# A nanobody against VacJ

The target is VacJ from a Cytophagales bacterium.

Target sequence: MKITPIQDPGEEPLTVNRGIITVIPKQPFFEWFNKLAPDMPVQLEEFKENNGYLVTGNFADWEKVLKDNYRTMFENELWGMWTEPADWPVPRTFGLFKDWFDTKVSAIVYDLGSGPLQQQRG

Starting nanobody, numbered sequentially along the chain: QVQLQESGGGLVQAGGSLRLSCAASGTLIFRYHMGWYRQAPGKEREFVAAIIRRGPANYADSVKGRFTISRDNAKNTVYLQMNSLKPEDTAVYYCAVFRGGGRLDVPVEYWGQGTQVTVSS

Predicted complex (target, then binder):
């Protein structure tokens, strides 16, 4: 199938062969950060963006997809705010993940960009 | 490898305004908390402002209401808008980047070279 940007009326945008999980931090996440960095507090309402995670899996069973990926997502959310793992919550169970984060999921992700998707490391 | 270059400093009369810029190379600033510090002659380097990755800005009490930190991820640049400048704001201003933690609790990962701000009465 040829991947083409939307230029004509009536064509559906192209999709990618991934689902997406959007991770939305909840109050416990902010309480954790604010305890570590009390001079620079963050309120839940002040967060400007939420991270999206492209995933594969059986999207008829989102609970399993979340359970297979939560550890990576949890660690990445913590790392983005505090780089010392000794100060991260332990144990980082799936139950704790669900207490600290809401998620929004989609099996369909439209790619409105031009050119091929690229992956990068920092 | 990572470099921070400040600009926009200079001489200004009290009550005036300046906008400092900190252009980053060798990394993408959206991955970091960003800060501004300053050092007056004979004094210790002190915190001015920080912007938390994905979050709000925080300010030293001495600059609240007068200074605004912001970032433009597309230009890989952080700014410090300084209004209502006072002679006490005279200092070399340094850009700083760090990942994780409050501005006082973690080492700054990278410092800029500094830009002089002089406020005359």
């Amino acid at each position: 199938m040829k991947i083409t940007p939307i230029q004509d009326p009536g064509e559906e945008p192209l999709t990618v062969n991934r689902g997406i999980i959007t991770v939305i931090p909840k109050q416990p996440f902010f309480e954790w950060f604010n305890k570590l960095a009390p001079d620079m507090p963050v309120q839940l309402e002040e967060f400007k963006e939420n991270n999206g995670y492209l995933v594969t899996g059986n999207f008829a069973d989102w609970e399993k997809v979340l359970k297979d990926n939560y550890r990576t997502m949890f660690e990445n959310e913590l790392w983005g705010m505090w780089t010392e793992p000794a100060d991260w919550p332990v144990p980082r169970t799936f139950g704790l993940f669900k207490d600290w984060f809401d998620t929004k999921v989609s099996a369909i992700v439209y790619d409105l960009g031009s050119g091929p998707l690229q992956q990068q490391r920092g | 490898q990572v470099q921070l270059q400040e600009s926009g400093g200079g001489l200004v009369q009290a009550g005036g305004s300046l906008r400092l810029s900190c252009a980053a190379s060798g990394t993408l600033i959206f991955r970091y908390h960003m800060g501004w510090y300053r050092q007056a002659p004979g004094k210790e380097r002190e915190f001015v402002a920080a912007i938390i990755r994905r979050g709000p800005a925080n300010y030293a009490d001495s600059v609240k209401g007068r200074f605004t930190i912001s970032r433009d991820n597309a230009k890989n640049t952080v700014y410090l808008q300084m209004n209502s400048l006072k002679p006490e704001d005279t200092a070399v201003y340094y850009c700083a980047v760090f990942r994780g933690g409050g501005r006082l609790d973690v080492p700054v990962e990278y410092w800029g070279q500094g830009t002089q701000v002089t406020v005359s009465s």

All structures and binding outcomes here come from computation, and none has been measured.

## CDR2, CDR3 and the surface around Met40

Trial 1 makes Asn58His in the binder's CDR2, where the asparagine rests against target Met40. The result is a predicted gain, and His58 enters the working design. The histidine keeps Met40, reaches target Pro41 and hydrogen-bonds to its backbone. A flat, polar ring probably suits this loop because it can cover nonpolar side chains while satisfying an exposed carbonyl.

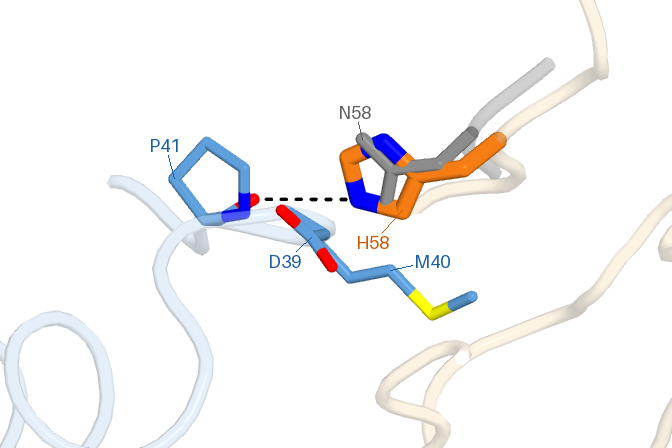
Asn58His beside target Asp39, Met40 and Pro41, with the old side chain gray, the new one orange and target residues blue. Each close-up shows one of several predicted models, with close polar atoms joined by dashes; the text counts only contacts that most of the models share.

Trial 2 tries Ile52Trp, replacing a CDR2 side chain that lies against target Phe33, Met40 and Val42. This is expected to reduce affinity, so Ile52 stays for now. The indole trades Val42 for target Met81, while binder His33 loses Met81 and moves its hydrogen bond to the backbone of target Gly80. The larger ring may displace its neighbors without enough return in this setting.

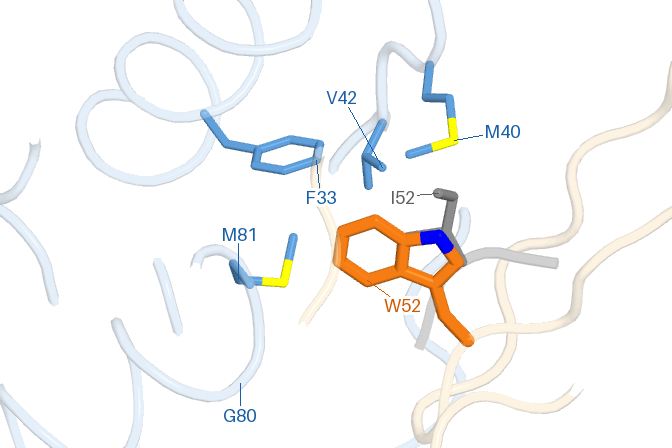
Ile52Trp with target Phe33, Met40, Val42, Gly80 and Met81.

In trial 3, Leu104Arg changes a CDR3 residue that only grazes target Asp39 and Met40. It is predicted to be neutral and is not kept. The arginine finds no lasting partner, which suggests that its charge goes unused.

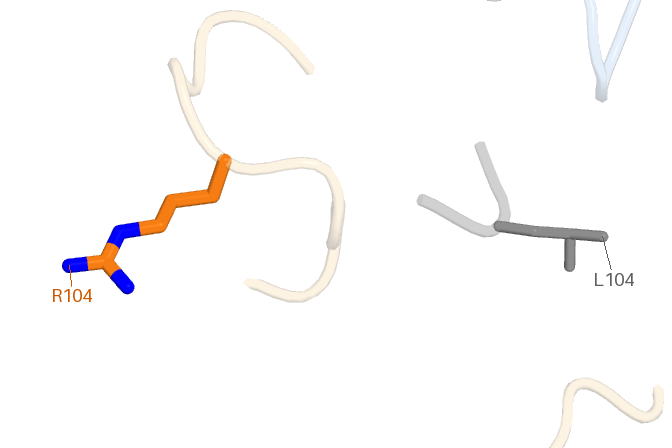
Leu104Arg, with the old binder laid onto the new pose and no target residue near enough to draw.

Trial 4 combines Ile52Trp with Gly101Leu in CDR3. Ile52 sits on the same hydrophobic patch as before, and Gly101 brushes target Ala37 and Trp82. The pair is expected to enhance affinity, and both join the working design.

Trp52 now meets target Phe33, Val42 and Met81. Leu101 nestles against Phe33, Met40 and Trp82, and its backbone hydrogen-bonds with Met81 and Thr83. Binder Arg53 also gains a salt bridge to target Glu49. Since tryptophan alone was disfavored, the leucine appears to make the difference, plausibly by filling nonpolar space that glycine left empty. Leu101 is never tested with Ile52, so whether the tryptophan helps remains open.

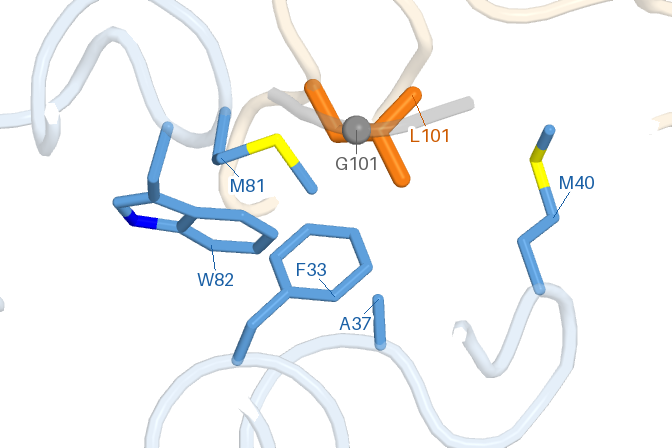
Gly101Leu with target Phe33, Ala37, Met40, Met81 and Trp82.

## CDR3 along Trp79 to Glu84

Trial 5 changes the glycines flanking Leu101, with Gly100Leu and Gly102Ser. Gly100 skims the target from Trp79 to Thr83, and Gly102 from Trp82 to Glu84. The calculation strongly disfavors the pair, and both glycines stay.

Leu100 does reach target Trp79 and Thr83, and Ser102 makes only light contact. However, Leu101 loses Met40 and its backbone bond to Met81, and binder Arg103 loses a salt bridge to target Glu84. The loop may need glycine's small size or flexibility at position 100 to seat Leu101, though the two substitutions are not separated.

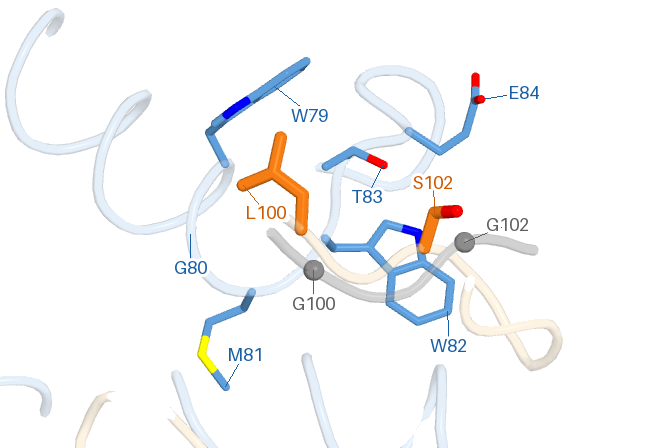
Gly100Leu and Gly102Ser along target Trp79 to Glu84.

Trial 6 brings together Ala57Ile in CDR2 with Gly102Thr and Leu104Asp in CDR3. Of the old residues, only Gly102 is regularly near the target, along Trp82 to Glu84. This variant is expected to be a stronger binder and becomes the working design.

Thr102 leans on target Glu84, while Ile57 and Asp104 make no persistent contact. Framework Phe47 of the binder picks up target Met40, but Trp52 loses Val42 and Arg103 loses its Glu84 salt bridge. These mixed changes do not clearly explain the gain or assign it to one substitution. Position 102 evidently accepts a side chain, which adds to the suspicion on Leu100 in trial 5.

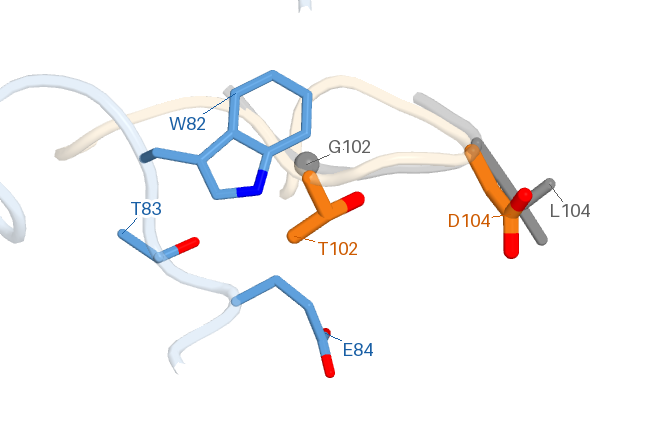
Gly102Thr and Leu104Asp with target Trp82, Thr83 and Glu84.

Trial 7 makes Val108Ile at a CDR3 position with no regular target contact. Predicted affinity is essentially unchanged, and valine stays. The isoleucine also remains clear of the target, so its extra carbon presumably has nothing to bury against.

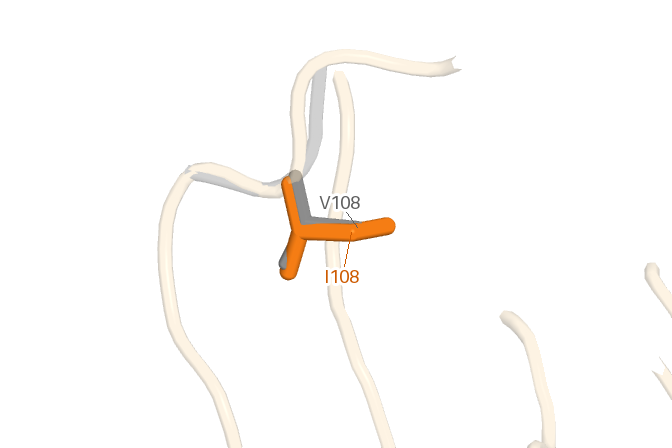
Val108Ile, with no target residue close enough to draw.

Trial 8 pairs His58Phe with Thr102Trp. His58 covers target Met40 and Pro41 and hydrogen-bonds to their backbone, while Thr102 touches Glu84. A large predicted loss follows, and neither is kept. Phe58 lies against Met40 and Val42 but cannot make the histidine's hydrogen bonds. Trp102 keeps Glu84 and adds a hydrogen bond to it. Losing the polar ring at 58 is a plausible cause and agrees with trial 1, although the bulk at 102 could also be costly.

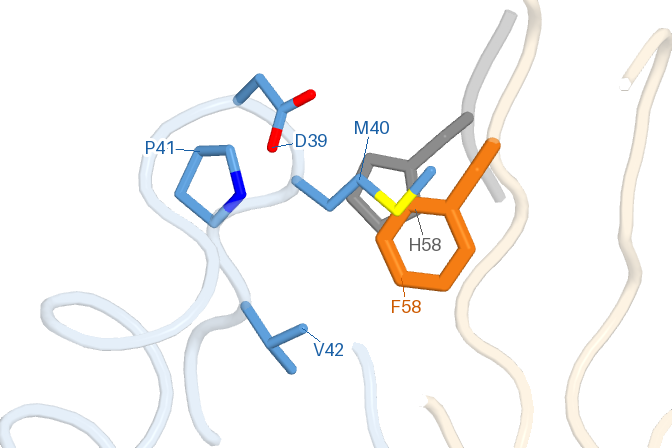
His58Phe with target Asp39, Met40, Pro41 and Val42.

In trial 9, Arg99Leu replaces a CDR3 arginine in glancing contact with target Trp79, Gly80, Met81, Thr83 and Gly122. The calculation shows no clear preference, so arginine remains. Leucine is just as loosely placed, near Trp79, Gly80 and Thr83, suggesting that neither side chain contributes much.

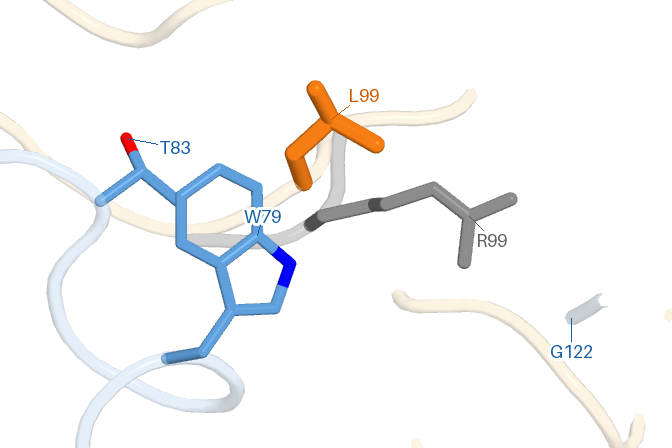
Arg99Leu with target Trp79, Thr83 and Gly122.

Trial 10 makes Pro107Asp, where the CDR3 proline only brushes target Thr83. The substitution is predicted to be beneficial and is carried forward. Asp107 sits against Thr83 and hydrogen-bonds to it, while Leu101 gives up one of its bonds to that residue and binder Phe47 leaves Met40. A short carboxylate is a natural partner for a threonine hydroxyl, and this probably outweighs what is lost.

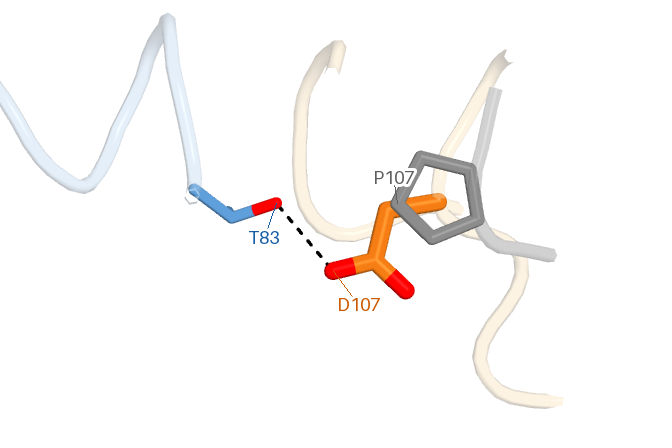
Pro107Asp beside target Thr83.

## The CDR2 turn and neighboring CDR1

Trial 11 introduces Gly55Arg in CDR2, where the glycine lies lightly against target Glu46 and Lys48. The variant is expected to be a weaker binder, and Gly55 stays. The arginine settles against Lys48 without forming a salt bridge to Glu46. Like charges side by side may be the problem, or the turn may need a backbone shape that glycine adopts most easily.

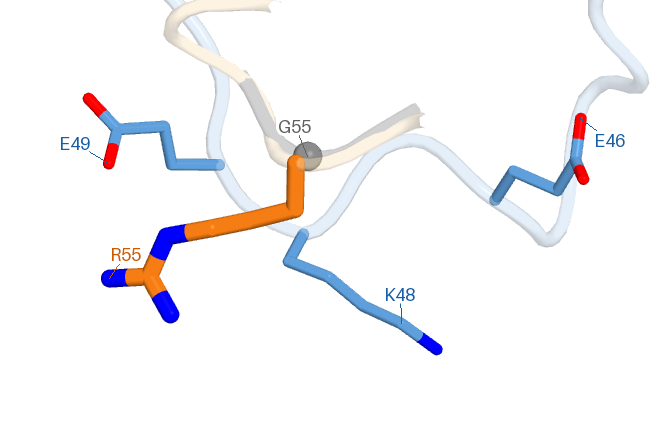
Gly55Arg with target Glu46, Lys48 and Glu49.

Trial 12 repeats Gly55Arg, at the same spot by Glu46 and Lys48, and adds His33Thr in CDR1. The histidine hydrogen-bonds to the backbone of target Gly80. Together they are predicted to be strongly deleterious and are dropped. No reliable bound arrangement emerges, so new contacts cannot be read. The loss exceeds that from Arg55 alone, which implicates position 33, where threonine may be too short to reach Gly80.

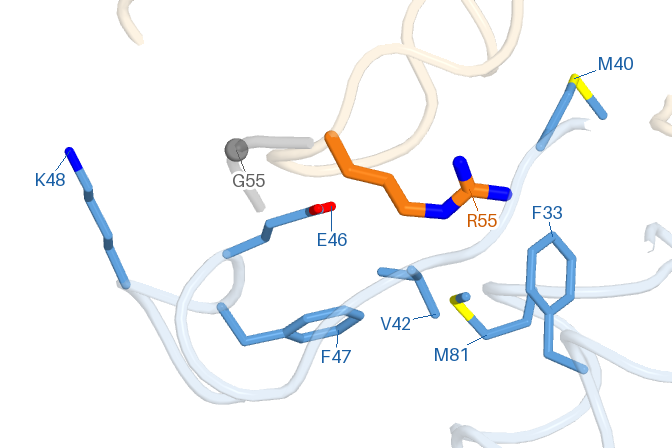
Gly55Arg with target residues including Glu46, Phe47 and Lys48.

Trial 13 combines Arg31Lys in CDR1 with Arg54Gly and Gly55Leu. Arg31 just reaches target Gln120, and Gly55 borders Glu46 and Lys48. Arg54 lies on target Phe47, hydrogen-bonds with the Lys48 and Glu49 backbone and with Asn50, and forms a salt bridge to Glu77.

Affinity is expected to fall sharply, and the working design stands. The binder's placement is again too uncertain to interpret. Removing the Arg54 side chain is the obvious suspect, but replacing Gly55 was already disfavored with arginine and may contribute here too.

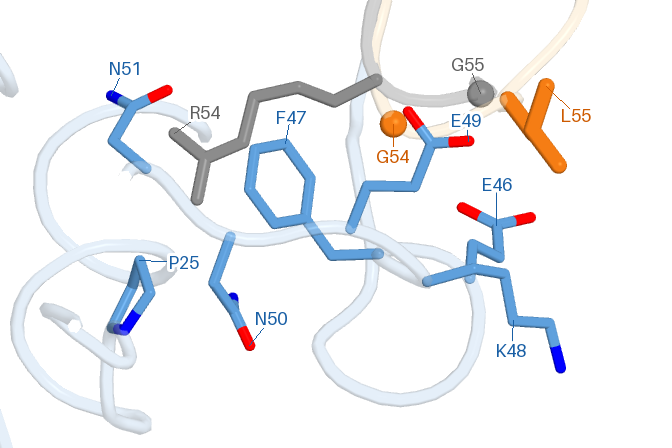
Arg54Gly and Gly55Leu with target Pro25 and Glu46 to Asn51.

## From Phe33 and Met40 to Thr83

Trial 14 makes Trp52Ala, His58Leu and Leu101Gly. All three old residues touch target Met40. Trp52 and Leu101 share Phe33 and extend to Met81 and Trp82 respectively, Leu101 has backbone bonds with Met81 and Thr83, and His58 bonds to Pro41. The outcome is a large predicted loss, and none is retained. The calculation cannot place this binder with confidence. Stripping the hydrophobic center along with the histidine's hydrogen bond would account for that, though the individual costs are unknown.

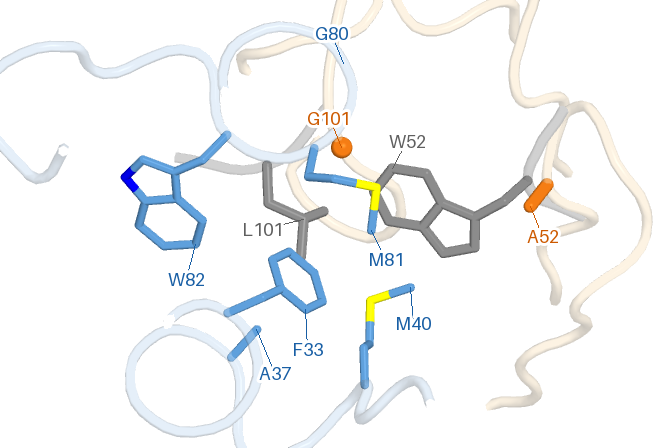
Leu101Gly and Trp52Ala, laid onto the earlier design's pose, with target Phe33, Ala37, Met40 and Gly80 to Trp82.

Trial 15 revisits Arg99Leu, now with Asp107 present and the arginine skirting target Trp79, Gly80 and Thr83. It is again predicted to be neutral, and Arg99 stays. Leucine makes the same faint contacts, consistent with a peripheral position.

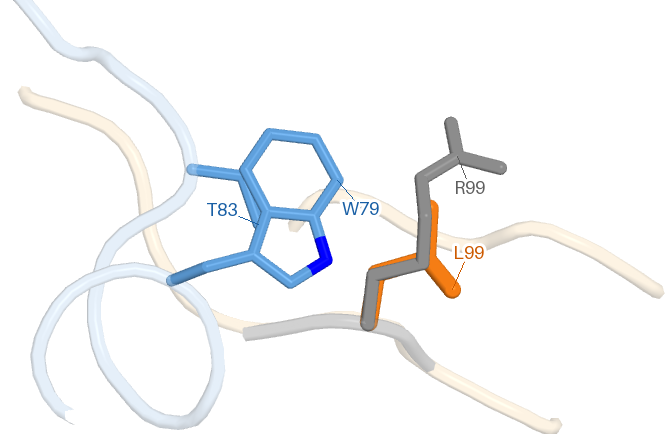
Arg99Leu with target Trp79 and Thr83.

## What the predictions favor against VacJ

The best design is the one from trial 10, carrying Ile52Trp, Ala57Ile, Asn58His, Gly101Leu, Gly102Thr, Leu104Asp and Pro107Asp. It is expected to be a much stronger binder than the start, and its interface is modelled with confidence.

Final sequence: QVQLQESGGGLVQAGGSLRLSCAASGTLIFRYHMGWYRQAPGKEREFVAAIWRRGPIHYADSVKGRFTISRDNAKNTVYLQMNSLKPEDTAVYYCAVFRGLTRDDVDVEYWGQGTQVTVSS

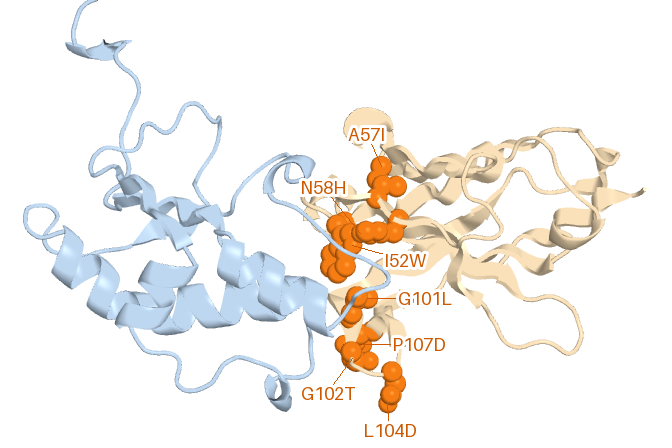
The final complex, with the target pale blue, the binder pale orange and side chains that differ from the start as orange spheres.

The predictions favor hydrophobic cover for target Phe33, Met40, Met81 and Trp82. Binder Leu101 supplies it together with Trp52, and the tryptophan is favored only in that pairing. Binder Pro56 covers the adjoining Val42, Glu46 and Phe47.

Around this center, the favored side chains are polar and matched to specific partners. Binder His58 bonds to the target's Pro41 backbone, His33 to the Gly80 backbone and Asp107 to Thr83, while a modest Thr102 rests on Glu84. Binder Arg53, Arg54 and Arg103 pair with target Glu49, Glu77 and Asp87 respectively, although none is tested alone.

The substitutions tried singly at binder positions 99, 104 and 108 make little predicted difference. The calculation argues against arginine at 55, beside target Lys48. Less directly, from combined substitutions, it warns against bulk at Gly100 or Thr102, a nonpolar replacement for His58, and shortening His33, Trp52, Arg54 or Leu101.